A binder for this SPOR domain-containing protein from Hyphomicrobiales faces a mixed surface. Aromatic and aliphatic side chains lie exposed on the target's strands, interspersed with lysines, arginines and backbone groups available for hydrogen bonding. The chemical problem is where to offer hydrocarbon and where to offer a polar partner.

Target sequence: MKAEKAAVPKAKDDQTASINSSNGALGYVAVLSSQKTRVDALKAFADAQQKHPDVLGTKTPDVQEANLGDKGMWYRAVVGPPGSREAAANLCGQLKSAGYNGCWVSAY

Starting design, a helical minibinder of 76 residues: DAEEAMEAYAEDVMADIREIARVEPDRRVFRELARSNFENAVAHLRDVGREEGLPRVAERIVREMRRQYEEVMRAQ

Predicted starting complex, target first:
């Protein structure tokens, strides 16, 4: 009768290469406007929120910087937080149905 | 300056379409997003052009943005 051998080595699974090599295409945001200053971007969000409270009333503003080269730094009024592509697209679609065409979907 | 803002808006939208082309691996999803963003931007520029009394400026910007959009879509 053959005896069974005990396994000695244990491989540890400590492999974790969390390299954010792509822009972490982890989410999308709806962009409402692009403005020349951060203050103007926040104002644009507030104005849109006031006009469309059913769509934006519970949403949180955020501001993204965009470097437009020769045109300098511009500031996007975005709807936070980042979410699914479908959520961002649905938000822009709701705004479009409410009469606002300026929304677009950005990869976060 | 309304013209500057319209140009920056168009450029910002196109920058994002190019970024989506870079990061979105599903070509069908990319094409759908890019088309929607572009069509919304065209409508918006025309609305702003009418509101600001700059309809010809809006059409010039739309024409240039469309040219860039078509180039991106061909390359993808």
């Amino acid at each position: 009768m053959k005896a069974e051998k005990a396994a000695v080595p244990k491989a540890k699974d400590d492999q974790t290469a969390s390299i954010n090599s792509s822009n972490g295409a982890l989410g999308y945001v709806a962009v409402l406007s692009s403005q020349k200053t951060r203050v103007d971007a926040l104002k644009a969000f507030a104005d849109a929120q006031q006009k469309h409270p059913d769509v934006l009333g519970t949403k949180t503003p955020d501001v993204q910087e965009a470097n437009l080269g020769d045109k300098g730094m511009w500031y996007r009024a975005v709807v936070g937080p980042p979410g699914s592509r479908e959520a961002a697209a649905n938000l822009c679609g709701q705004l479009k149905s409410a009469g606002y065409n300026g929304c677009w979907v950005s990869a976060y | 300056d309304a013209e500057e803002a319209m140009e920056a808006y168009a450029e910002d939208v196109m920058a994002d379409i190019r970024e989506i082309a870079r990061v979105e691996p599903d070509r069908r999803v990319f094409r759908e997003l890019a088309r929607s963003n572009f069509e919304n931007a065209v409508a918006h520029l025309r609305d702003v052009g009418r509101e600001e009394g700059l309809p010809r400026v809006a059409e010039r910007i739309v024409r240039e943005m469309r040219r860039q959009y078509e180039e991106v879509m061909r390359a993808q």

All structures and binding changes here are computed, and none has been checked by measurement. Each step makes one or two swaps in the baseline, the best design so far.

## Step 1: H44V

The model says H44V greatly weakens the interface. In the binder's second helix, H44 rests against the target loop of Y100, N101 and G102. With valine, no reliable arrangement of the complex emerges, so the new contacts cannot be read. A short, β-branched side chain may both fall short of the loop and suit the helix poorly. H44 stays.

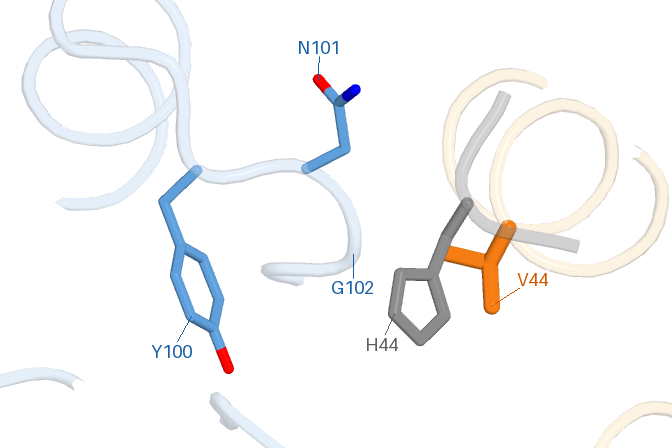
H44V beside target Y100, N101 and G102, with the old side chain gray, the new one orange and target residues blue. These views use one predicted model apiece and draw its polar contacts as dashes; the text goes by what most predictions agree on, which may be fewer bonds.

## Step 2: E24D

In the E24D variant, the predicted interaction is weaker. Binder loop residue E24 hydrogen-bonds to target Y28, and aspartate does too, so the contacts do not explain the loss. Being one methylene shorter, it may make the bond less comfortably. The swap is dropped.

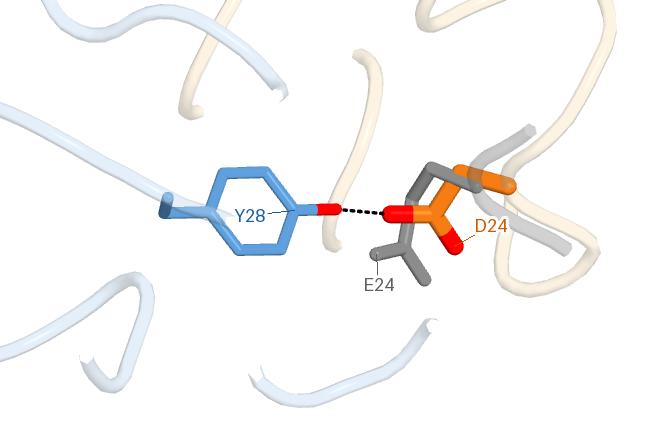
E24D beside target Y28.

## Step 3: Y9W and E19D

Once Y9W and E19D are in the sequence, affinity is expected to be lower. In the binder's first helix, Y9 lies against target W104 and hydrogen-bonds to the backbone of target G102. Tryptophan touches both, as well as target S34, but loses the bond. Position 19, in the same helix, has no lasting target contact either way, although aspartate generally favors helices less than glutamate. Either swap could be responsible, and neither is kept.

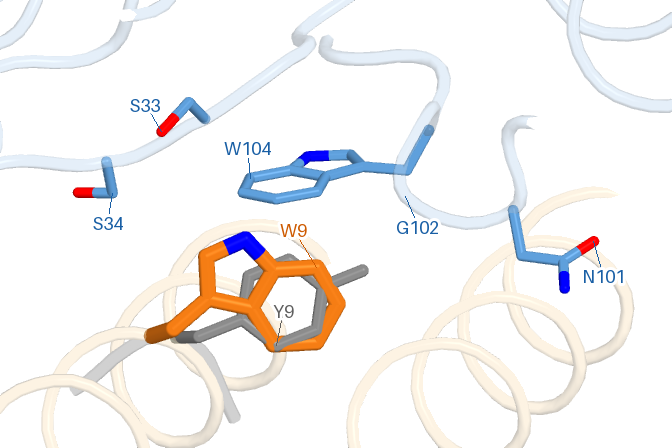
Y9W with target S34, G102 and W104.

## Step 4: V29A and Q68E

Together, V29A and Q68E are predicted to be favorable for binding. Alanine in the second helix meets target R85, as valine does, while position 68 in the third helix makes no persistent contact before or after. Elsewhere, binder E24 gains a salt bridge to target R85, binder A5 meets target W74, and binder D12 loses its packing against target R76.

The smaller alanine may let the target's R85 approach E24, and the added negative charge may suit this basic site, but the contributions cannot be separated. Both swaps enter the baseline.

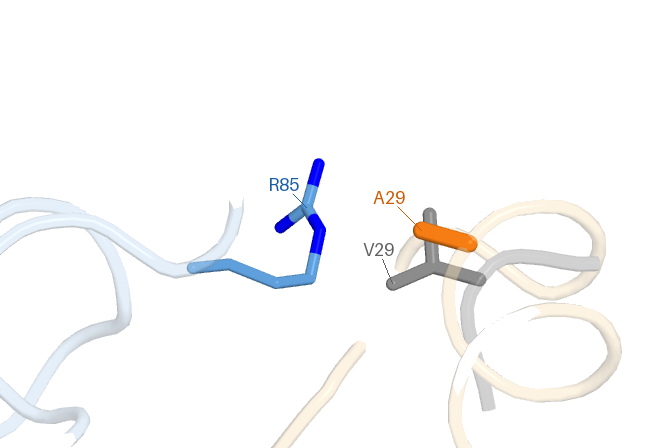
V29A beside target R85.

## Step 5: I20V

Following I20V, the binder is predicted to hold the target more weakly. I20, in the first helix, only grazes target Y28, V105 and A107. Valine no longer reaches V105, and binder A29 loses touch with target R85. Binder D12 and H44 gain some packing, evidently too little to compensate. The position seems to need reach, and the baseline is unchanged.

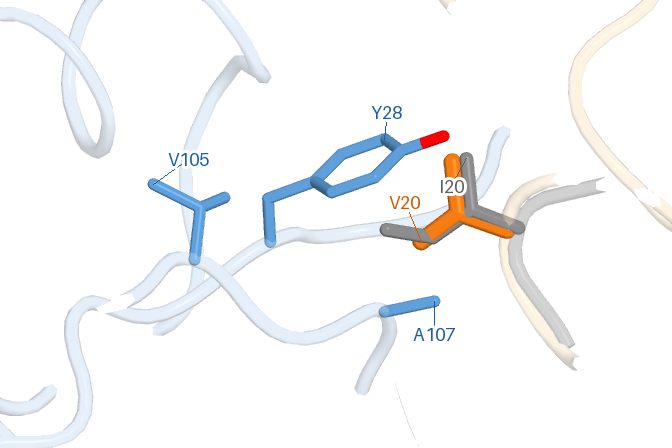
I20V with target Y28, V105 and A107.

## Step 6: V13Y and D47E

Engineered into the baseline, V13Y and D47E loosen modelled binding sharply. V13, in the first helix, sits against target W104, whereas the larger tyrosine hardly meets that ring. In the second helix, either acid at position 47 hydrogen-bonds to target N101. A poor fit for tyrosine is the likelier cause, though the pairing leaves this unproven. Both swaps are discarded.

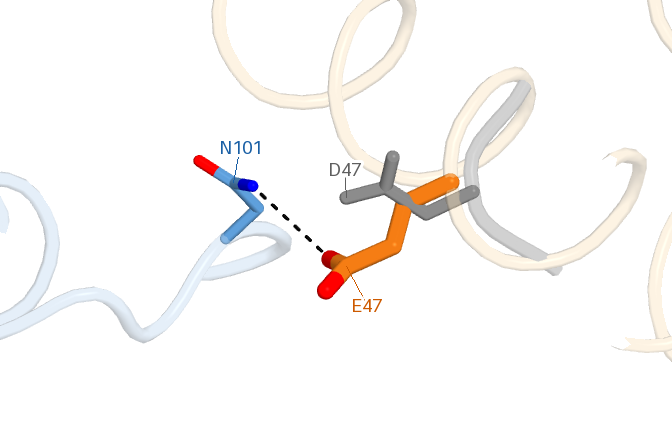
D47E beside target N101.

## Step 7: E24T

The model says E24T weakens the interface severely. In this baseline, binder E24 hydrogen-bonds to target Y28 and both lies against and forms a salt bridge with target R85. Threonine keeps only a glancing contact with Y28, and binder A29 also parts from R85. Alongside the aspartate result, this suggests that both length and charge matter. E24 remains.

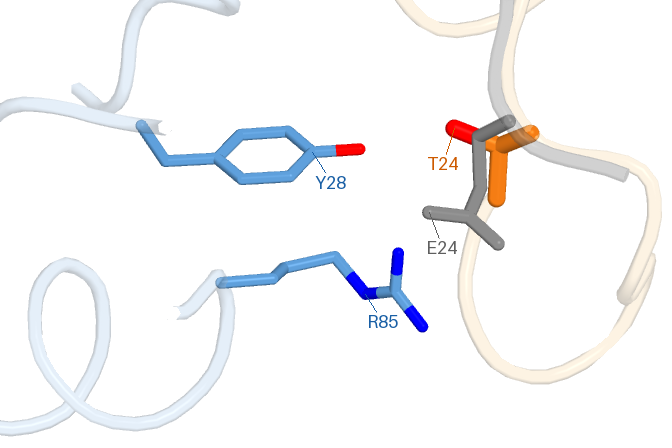
E24T with target Y28 and R85.

## Step 8: E7D

In the E7D variant, the computed interaction is essentially preserved. Either acid at this first-helix position merely brushes target K71. Binder Y9 gains packing against target G102, while binder A5 loses target W74. So marginal a contact apparently tolerates shortening, but without a gain the baseline keeps E7.

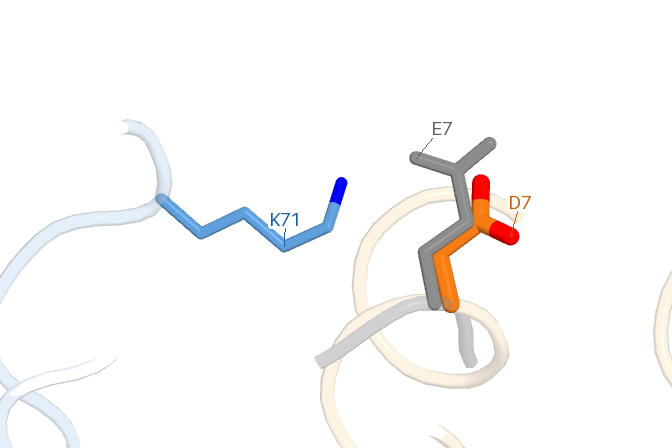
E7D beside target K71.

## Step 9: I20L

Once I20L is in the sequence, predicted affinity is higher. Leucine replaces isoleucine's faint contacts with firm packing against target A107. Binder Y9, D12 and H44 also gain packing against target G102, R76 and Y100, respectively.

The two side chains are isomers, so the difference lies in shape. Leucine branches farther from the backbone and favors helices, which may explain why it outperforms isoleucine while the shorter valine does worse. L20 is carried forward.

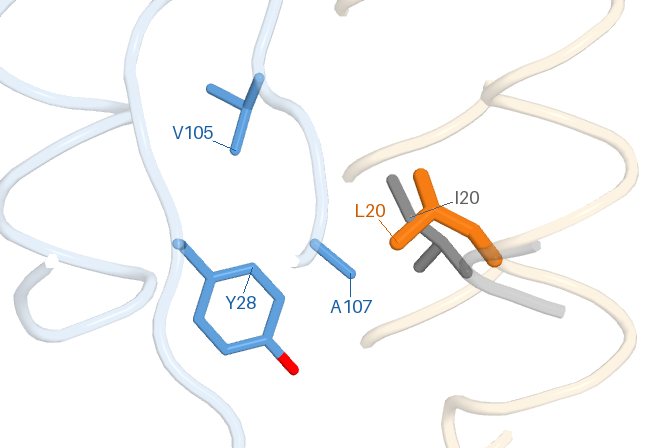
I20L with target Y28, V105 and A107.

## Step 10: D12M and D16V

The pair D12M and D16V is predicted to be strongly unfavorable for binding. Both first-helix aspartates form salt bridges with target R76. D12 also hydrogen-bonds to target S34, and D16 to target W104 and S106.

Methionine spreads over target S34, L68, W74, R76 and W104, and valine still touches W104 and S106, but all those polar bonds vanish. Binder Y9 also shifts its hydrogen bond from target G102 to W104. Stripping both acidic partners from the arginine is plausibly costly, although neither swap is tested alone. The baseline takes neither.

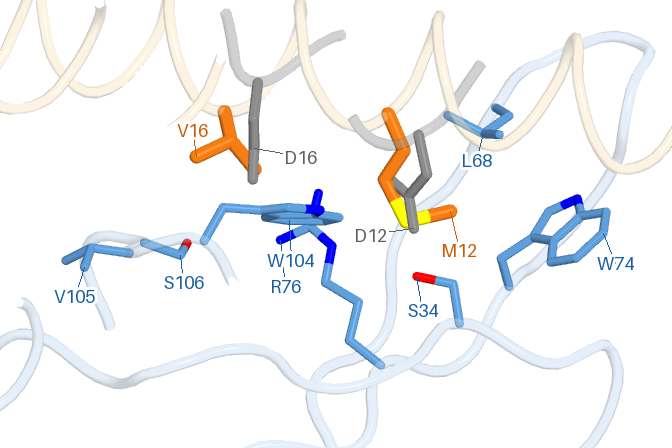
D12M and D16V with target S34, L68, W74, R76, W104 and S106.

## Step 11: H44F

Following H44F, the design is expected to bind more weakly. Phenylalanine covers target Y100, N101 and G102 just as histidine does, so the contacts offer no explanation. This loop may prefer a neighbor with polar atoms to a pure hydrocarbon ring. Histidine is retained.

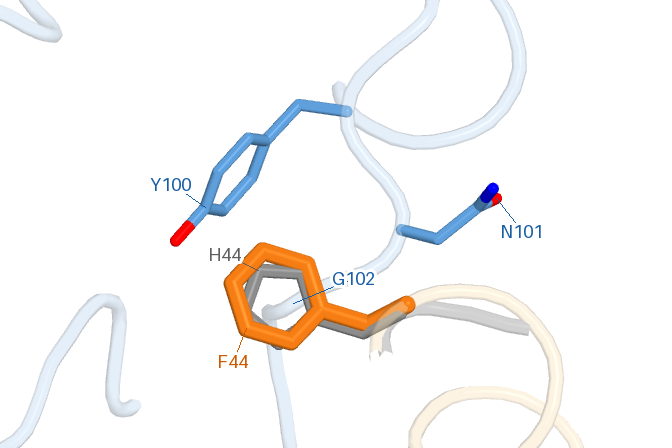
H44F with target Y100, N101 and G102.

## Step 12: D12L

Engineered into the baseline, D12L tightens predicted binding. Leucine gives up the hydrogen bond to target S34 and the salt bridge to target R76, yet stays against target L68 and W104. Binder L20 takes over from binder L33 in touching target Y28, and binder N40 loses its bond to the backbone of target C103.

Partly burying a carboxylate between nonpolar side chains means shedding water, a cost that its bonds may not repay. Unlike in step 10, binder D16 remains to pair with the arginine. That points toward D16V as the earlier liability, though methionine need not behave like leucine. L12 joins the baseline.

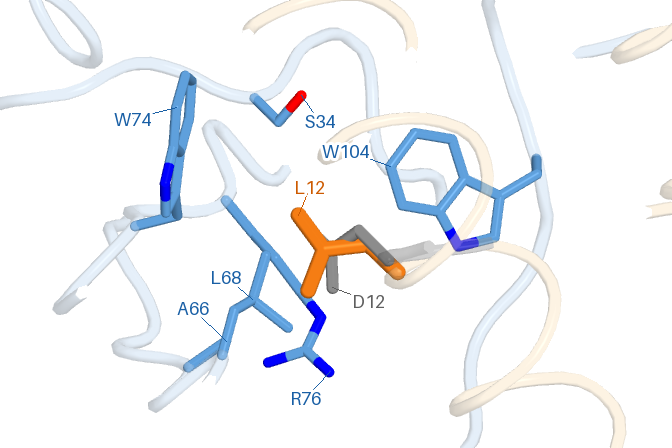
D12L with target S34, L68, R76 and W104.

## Step 13: N40H

The model says N40H weakens the interface. In the second helix, N40 hydrogen-bonds to target K96, while histidine only leans against it. Binder A43 and H44 also lose packing against target N101 and Y100, respectively, suggesting that the bulkier ring disturbs the neighboring fit. N40 stays.

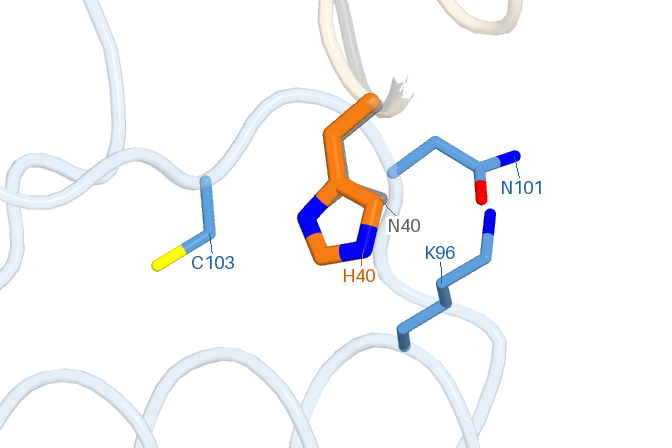
N40H with target K96, N101 and C103.

## Step 14: L12N

In the L12N variant, the modelled interaction is weakened. Asparagine still touches target L68 and W104 and adds hydrogen bonds to target S34 and R76, while binder E7 and E11 lose packing against target K71 and L68, respectively. As with aspartate, extra polar bonds appear to be worth less here than leucine's nonpolar surface. The baseline keeps L12.

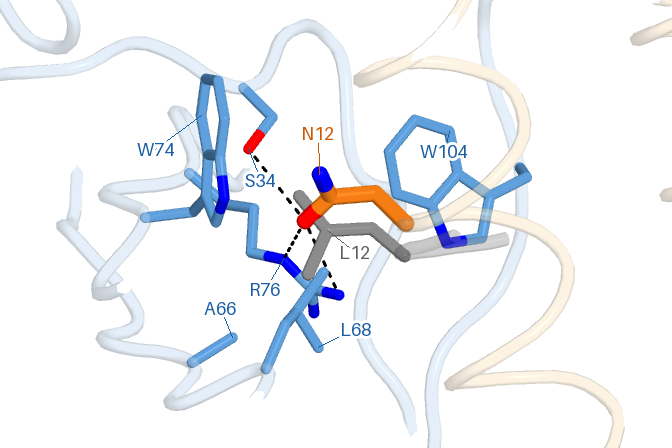
L12N with target S34, L68, R76 and W104.

## Step 15: Y9N and V23R

Once Y9N and V23R are in the sequence, predicted affinity is about unchanged. Asparagine loses tyrosine's bond to target G102 and only skims target S34 and W104. Farther along the first helix, V23 scarcely reaches target A107, whereas arginine settles against it and hydrogen-bonds to the backbone of target Y108. A loss and a gain may cancel, or both may be small. Neither swap is adopted.

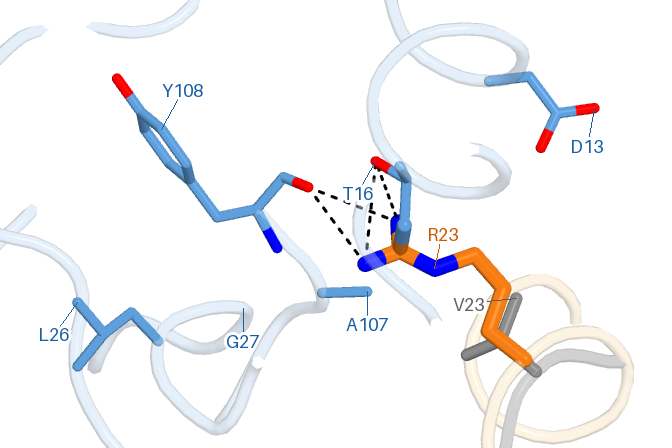
V23R with target A107 and Y108.

## Step 16: H44K

H44K is computed to be roughly neutral for binding. Lysine keeps contact with target N101 and G102 but not Y100. Binder N40 regains its bond to target C103, binder L12 shifts from target L68 to A66, and binder E7 loses its salt bridge to target K71. Since valine and phenylalanine both fare worse than histidine, polarity with sufficient reach seems more important here than aromaticity. The baseline keeps H44.

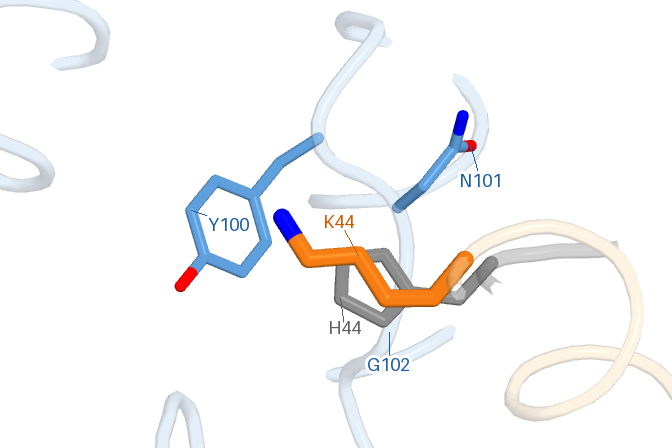
H44K with target Y100, N101 and G102.

## The resulting design

The best design is the baseline from step 12, carrying D12L, I20L, V29A and Q68E. It is predicted to bind far better than the starting design, and its interface is modelled with confidence.

Final sequence: DAEEAMEAYAELVMADIRELARVEPDRRAFRELARSNFENAVAHLRDVGREEGLPRVAERIVREMRREYEEVMRAQ

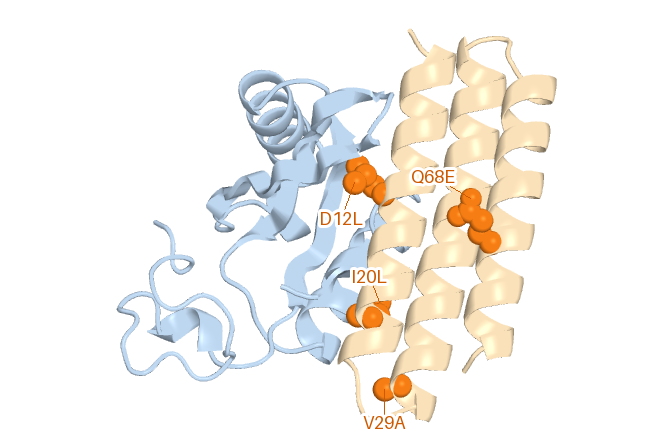
The final complex, with the target pale blue, the binder pale orange and side chains that differ from the start as orange spheres.

## What the target wants

Along the binder's first helix, the predictions favor well-fitted hydrocarbon: leucine at 12 against target L68 and W104, and leucine at 20 against target Y28 and A107. Paired swaps suggest, less firmly, keeping a compact valine at 13 and an aspartate at 16 to engage target R76, W104 and S106.

Beyond that helix, they favor glutamate at binder position 24 to span target Y28 and R85, asparagine at 40 for target K96, and histidine or lysine at 44 beside the target loop. Binder A29 and E68 are supported only as a pair.

The predictions discourage shortening positions 20 or 24, placing a small polar residue at 12, removing both acids facing target R76, and putting valine or phenylalanine at 44. Polar bonds appear valuable at binder positions 24 and 40, but between target L68 and W104 the predictions favor a nonpolar fit.